# Redesigning a minibinder against a DUF1871 family protein

The binder covers a surface of a DUF1871 family protein built from helices and loops, where aromatic and aliphatic side chains lie beside acidic ones. All structures and outcomes here are computed, and none comes from an assay.

Target sequence: MSVNRGFKLFRNEIRCIINKYDPFHLTNYGAPEDEYDAEVDRVLSFLVNKKNDRPLYEQIKQVFFDSFGKDVLFCNYKKLAKELREVCKKYKY

Starting binder, 94 residues: SSEVKKEMDELQDKMIKLAKKMQGASEEEEKEIVKEMEKLLKEYVEIGQENIEVFGEDPFFKKAGRYGRRLAVADSPEQKEKIIKKMGKDLAEN

In silico complex, binder last:
Amino acid sequence: MSVNRGFKLFRNEIRCIINKYDPFHLTNYGAPEDEYDAEVDRVLSFLVNKKNDRPLYEQIKQVFFDSFGKDVLFCNYKKLAKELREVCKKYKY
Amino acid sequence: SSEVKKEMDELQDKMIKLAKKMQGASEEEEKEIVKEMEKLLKEYVEIGQENIEVFGEDPFFKKAGRYGRRLAVADSPEQKEKIIKKMGKDLAEN
């Protein structure tokens, strides 16, 4: 199904960007490329559903807070959100 | 060896049983289960890492490793408890 292939590519690009930002620096602990997949899938839900109640960067920050129980000040969630929006435009989501 | 595999299977079974028990537990029981789950997880990950050539591609070991790494970056008992509760929910659902 072509929709499934397009979504897999979209998801993979989102995954790669989230891994690049590595909000909790888990690469230092040997994190594999699927480390953040639970968070990736929650973020994808927000990107696809296009809820506008809160800024995207706040929604992403909340996903990671829910998973880890703390915030990290060294992660630029606004820049991360901007990059994710560019991927959304690329794939027309 | 087969002895390490048996030990890892026993640890996995204990964690799954505790995870299921946690879903119906009172808040006090949950705290005790969380402490035991954390202990078992650390033991499981340690043995699996020592035998990475055997367990490195095992789906359960990969999942346990993820939670183990998240415990390593936790700053407080409350954060550790949250991580173990998420693991418990995950393991109970399979």

Each trial makes substitutions in the working design, the best binder so far, and is compared with it.

## Where helices 4 and 5 meet the target

Trial 1 changes valine 73 to isoleucine and lysine 86 to asparagine. Val73, in helix 4, packs against target Leu26, Tyr29 and Phe68. Lys86, in helix 5, hydrogen-bonds to the backbone of target Asp66 but lies near the like charge of target Arg42. With these substitutions, predicted affinity rises, and both are kept. Ile73 also reaches target Phe24, while Asn86 bonds to the backbone of target Asp66 and Ser67. Fuller packing and relief of repulsion may both contribute.

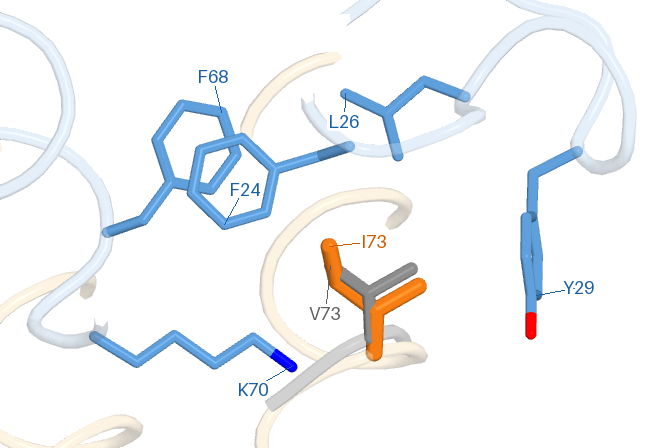
Valine 73 to isoleucine, with the old side chain gray, the new one orange, and target Phe24, Leu26, Tyr29, Phe68 and Lys70 blue. The close-ups each come from a single predicted structure, whose polar contacts are dashed; the text counts only contacts that most of the models share.

Trial 2 changes arginine 69 to histidine and arginine 70 to threonine, both in helix 4. Arg69 forms a salt bridge with target Glu35, and Arg70 with target Glu35 and Glu39. In this variant, predicted recognition is far poorer. No reliable pose emerges, probably because these shorter, largely uncharged residues cannot pair with the glutamates.

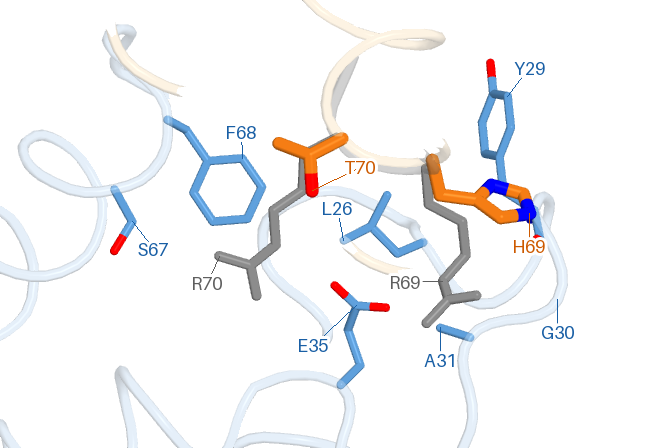
Arginine 69 to histidine and arginine 70 to threonine, laid onto the earlier pose near target Tyr29, Glu35 and Phe68.

Trial 3 changes aspartate 58 to serine and lysine 82 to phenylalanine. Asp58, in a loop, has no lasting target contact, while Lys82, in helix 5, rests against target Asp66 and Gly69. Once these are in place, the binder is predicted to bind more tightly, and both are carried forward. Phe82 adds packing against target Phe68, and Ser58 stays out of contact. Aromatic packing is the likelier cause, though it is not tested alone.

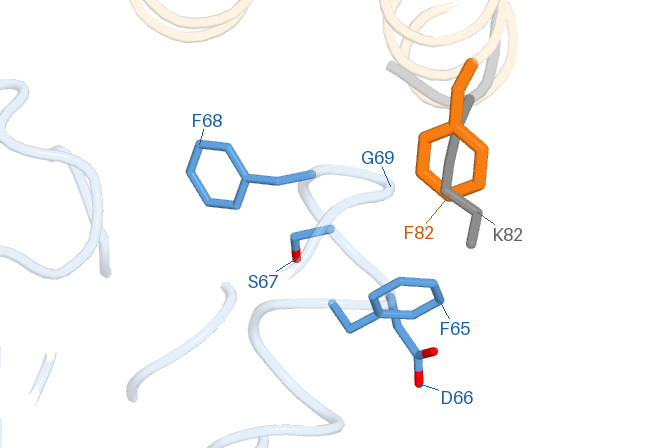
Lysine 82 to phenylalanine, with target Asp66, Phe68 and Gly69.

Trial 4 changes lysine 62 to glutamine and glutamine 79 to alanine. Lys62, in helix 4, grazes target Asp34. Gln79, in helix 5, bonds to the backbone of target Phe68 and leans on target Lys70. Given this pair, the model expects greatly diminished binding. Neither new residue holds a contact, and the lost Gln79 hydrogen bond plausibly matters most.

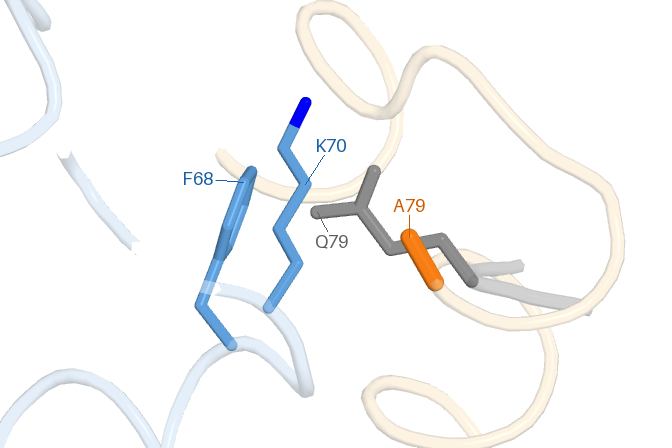
Glutamine 79 to alanine, with target Phe68 and Lys70.

## The acidic patch and its surroundings

Trial 5 changes arginine 69 to asparagine and isoleucine 73 to tyrosine. Besides its salt bridge, Arg69 packs against target Ala31 and Pro32, while Ile73 occupies the hydrophobic patch around target Leu26. Predicted affinity falls steeply, and the pose becomes uncertain. Asparagine lacks charge, and tyrosine may be too bulky for the patch.

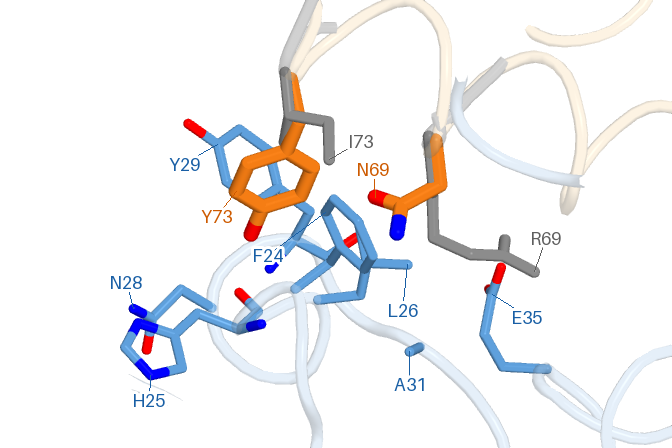
Isoleucine 73 to tyrosine and arginine 69 to asparagine, laid onto the earlier pose near target Phe24, Leu26, Tyr29 and Glu35.

Trial 6 changes lysine 62 to tyrosine and aspartate 75 to asparagine. Lys62 skims target Asp34, and Asp75, in a loop, forms a salt bridge with target Lys70. Modelled recognition is much poorer. Tyr62 packs against target Pro32 and hydrogen-bonds to target Asp34, but Asn75 only brushes target Asp71, and binder Arg66 loses its packing on target Glu35. The new contacts apparently cannot offset these losses.

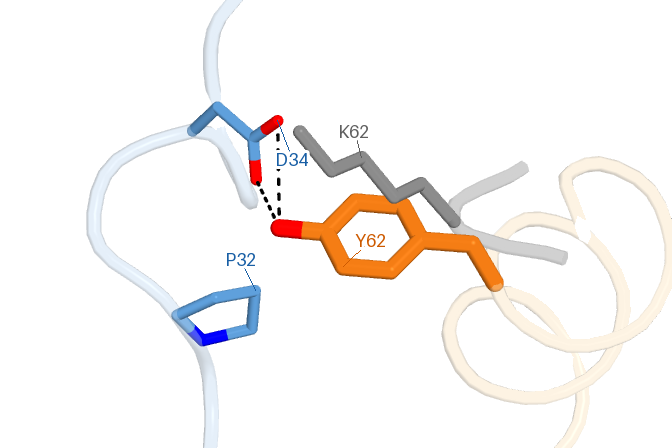
Lysine 62 to tyrosine, with target Pro32 and Asp34.

Trial 7 changes arginine 69 to tyrosine and arginine 70 to isoleucine, replacing both partners of target Glu35. The binder is expected to bind far more loosely. It finds no dependable pose, suggesting that hydrophobic bulk cannot stand in for charge here.

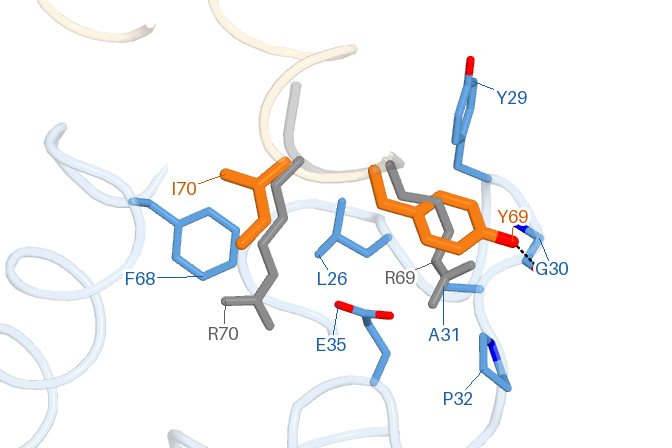
Arginine 69 to tyrosine and arginine 70 to isoleucine, with target Tyr29, Glu35 and Phe68.

Trial 8 changes lysine 62 to arginine and arginine 70 to tryptophan. Lys62 is marginal to the interface, whereas Arg70 pairs with the glutamates, bonds to the backbone of target Glu35 and packs against target Phe68. The model expects sharply diminished binding and cannot place the binder reliably. Position 62 keeps its charge, so suspicion falls on the neutral tryptophan.

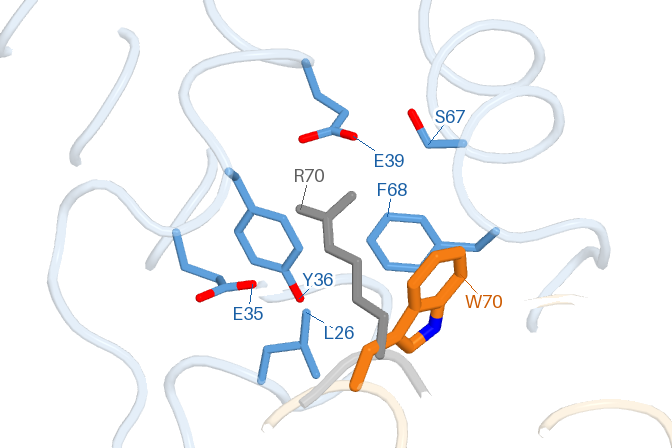
Arginine 70 to tryptophan, with target Glu35, Glu39 and Phe68.

Trial 9 changes arginine 69 to lysine and phenylalanine 82 to asparagine. Arg69 pairs with target Glu35, and Phe82 lies against target Phe68. Computed affinity drops heavily, with no settled pose. Lysine retains the charge but lacks arginine's flat guanidinium group, and asparagine gives up the ring. Either could be responsible.

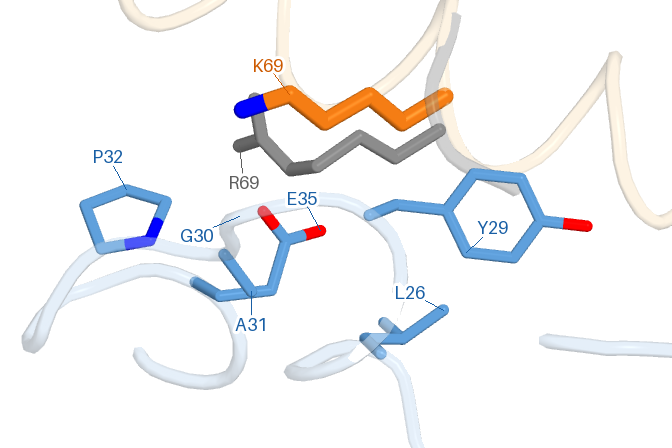
Arginine 69 to lysine, with target Ala31, Pro32 and Glu35.

Trial 10 changes arginine 69 to tyrosine and arginine 70 to aspartate, at the salt bridges to target Glu35 and Glu39. Predicted recognition is far poorer, and the pose is unresolved. Beyond removing the positive charges, this pair introduces a negative one that the glutamates probably repel.

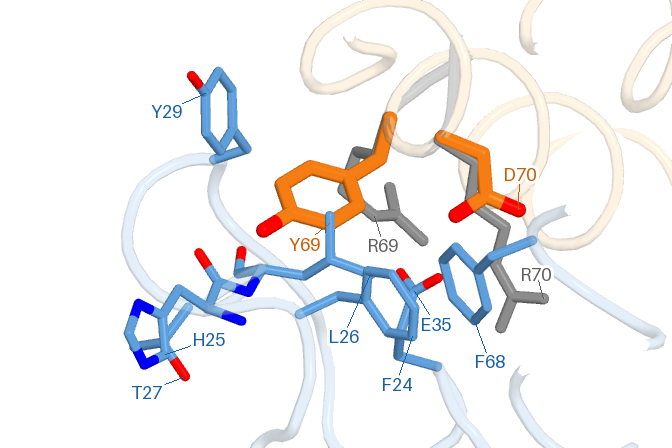
Arginine 69 to tyrosine and arginine 70 to aspartate, laid onto the earlier pose near target Tyr29, Glu35 and Phe68.

## The hydrophobic patch and the neighbouring glutamates

Trial 11 changes isoleucine 47 to leucine, isoleucine 73 to lysine and phenylalanine 82 to asparagine. Ile47, in helix 2, has no stable target contact, while Ile73 and Phe82 both touch target Phe68. The binder is predicted to bind much more loosely, without a trustworthy pose. Polar side chains likely suit this nonpolar surface poorly.

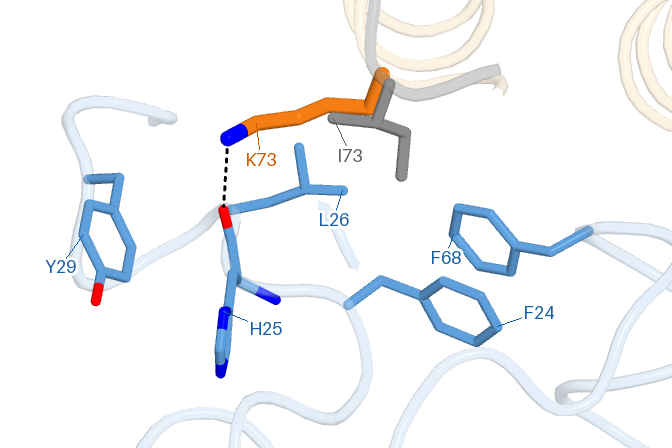
Isoleucine 73 to lysine, with target Phe24, Leu26, Tyr29 and Phe68.

Trial 12 changes arginine 66 to lysine and arginine 70 to isoleucine. Both arginines sit in helix 4 and bond to the backbone of target Glu35. Given these substitutions, the model expects greatly diminished binding and offers no firm pose. Losing the Arg70 salt bridges seems the more serious change.

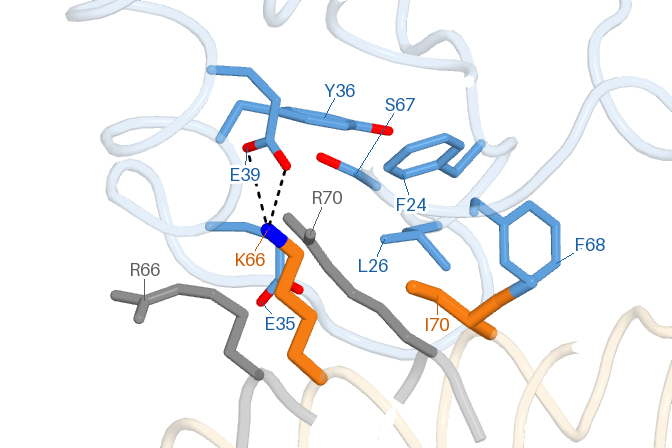
Arginine 70 to isoleucine and arginine 66 to lysine, with target Glu35, Glu39 and Phe68.

Trial 13 changes lysine 62 to aspartate, arginine 70 to threonine and phenylalanine 82 to arginine. The old residues meet target Asp34, the glutamates and Phe68, respectively. Predicted affinity plunges, and placement is unreliable. Possible repulsion, lost salt bridges and lost aromatic packing cannot be separated here.

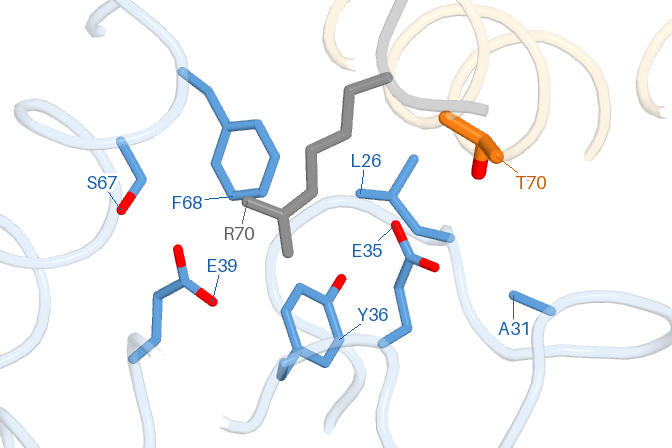
Arginine 70 to threonine, with target Glu35, Glu39 and Phe68.

Trial 14 changes arginine 66 to lysine, arginine 69 to leucine and arginine 70 to isoleucine, all at positions touching target Glu35. Modelled recognition is far poorer, with no credible pose. The aliphatic pair presumably leaves the acidic patch without partners.

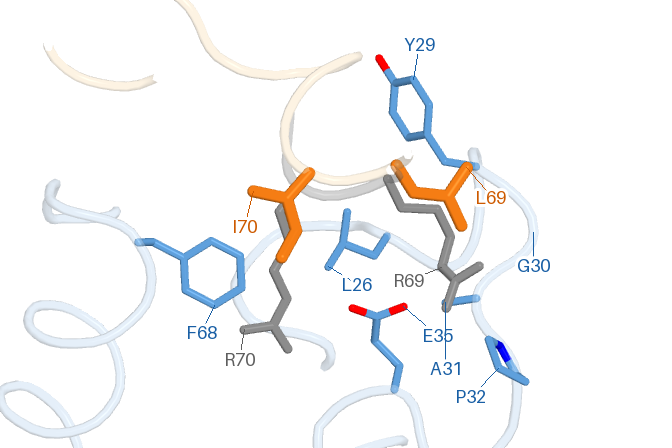
Arginine 70 to isoleucine and arginine 69 to leucine, laid onto the earlier pose near target Tyr29, Glu35 and Phe68.

Trial 15 changes isoleucine 52 to glutamate, arginine 66 to lysine and leucine 71 to tyrosine. Ile52 in helix 3 and Leu71 in helix 4 make no lasting target contact, while Arg66 bonds to the backbone of target Glu35. The binder is now predicted to bind more tightly, and all three enter the working design. Lys66 only grazes target Glu35 and Ala38, and Glu52 and Tyr71 stay out of contact. Binder Ile83 newly packs against target Phe68, but the contacts do not clearly explain the gain.

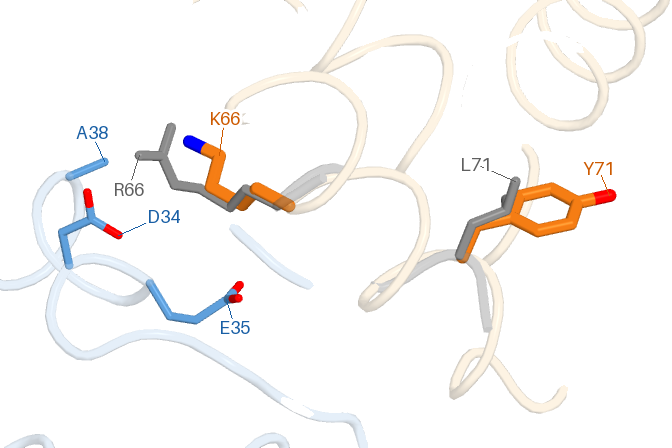
Arginine 66 to lysine and leucine 71 to tyrosine, with target Asp34, Glu35 and Ala38.

Trial 16 changes isoleucine 73 to phenylalanine and glutamine 79 to glycine. Ile73 fills the hydrophobic patch, and Gln79 bonds to the backbone of target Phe68. The model expects much weaker binding and leaves the pose in doubt. The ring may crowd the patch, while glycine forfeits the hydrogen bond and may loosen helix 5.

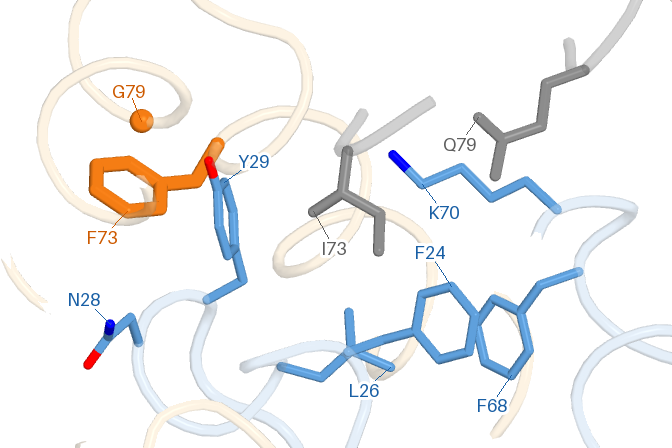
Isoleucine 73 to phenylalanine and glutamine 79 to glycine, laid onto the earlier pose near target Leu26, Tyr29, Phe68 and Lys70.

Trial 17 changes lysine 66 to leucine and phenylalanine 82 to leucine. Lys66 brushes target Glu35 and Ala38, and Phe82 covers target Asp66, Phe68 and Gly69. Computed affinity falls sharply, with no convincing pose. Leucine may be a poor replacement for the flat ring, or the charge at position 66 may matter.

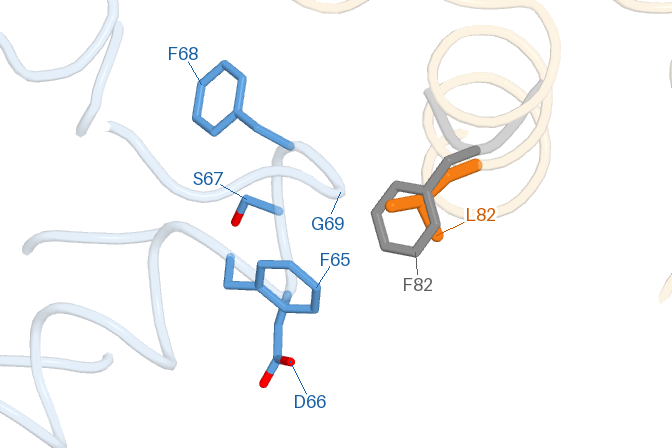
Phenylalanine 82 to leucine, with target Asp66, Phe68 and Gly69.

Trial 18 changes arginine 70 to tryptophan and asparagine 86 to glutamine. Arg70 bridges the glutamates, and Asn86 bonds to the backbone of target Asp66 and Ser67. Predicted recognition is far poorer, and no stable placement appears. Tryptophan cannot form salt bridges, and the longer glutamine may misplace its amide.

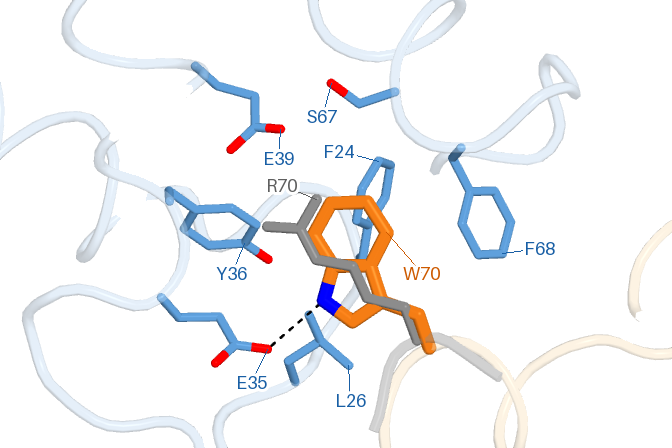
Arginine 70 to tryptophan, with target Glu35, Glu39 and Phe68.

## What this target wants from a binder

The best design is that of trial 15, which also carries the substitutions from trials 1 and 3. Its interface is modelled with confidence, and its predicted binding is far better than the starting binder's.

Final sequence: SSEVKKEMDELQDKMIKLAKKMQGASEEEEKEIVKEMEKLLKEYVEIGQENEEVFGESPFFKKAGKYGRRYAIADSPEQKEFIIKNMGKDLAEN

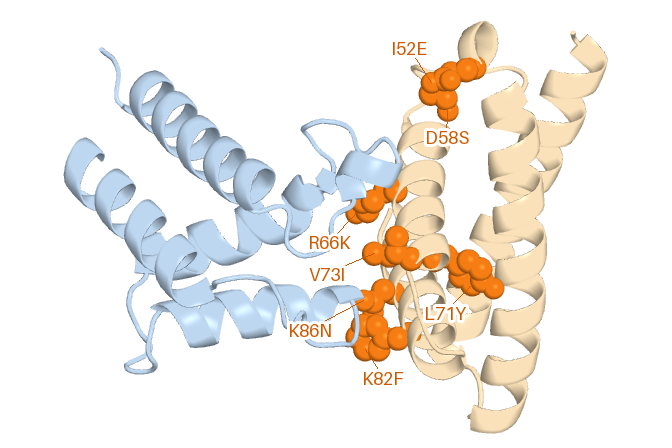
The final complex, with the target pale blue, the binder pale orange and side chains that differ from the start as orange spheres.

The predictions favor arginines at binder positions 69 and 70, facing target Glu35 and Glu39. They favor a branched aliphatic residue, isoleucine, at 73 against target Phe24, Leu26, Tyr29 and Phe68, with an aromatic ring at 82 and Ile83 also packing against that Phe68. Around this core, they favor Asp75 paired with target Lys70, and the amides of Gln79 and Asn86 bonded to the target's backbone.

The predictions argue against neutral or acidic residues at 69 and 70, rings or charge at 73, removing the ring at 82, shortening 79 and neutralizing 75. Because every trial combines substitutions, each preference remains an inference.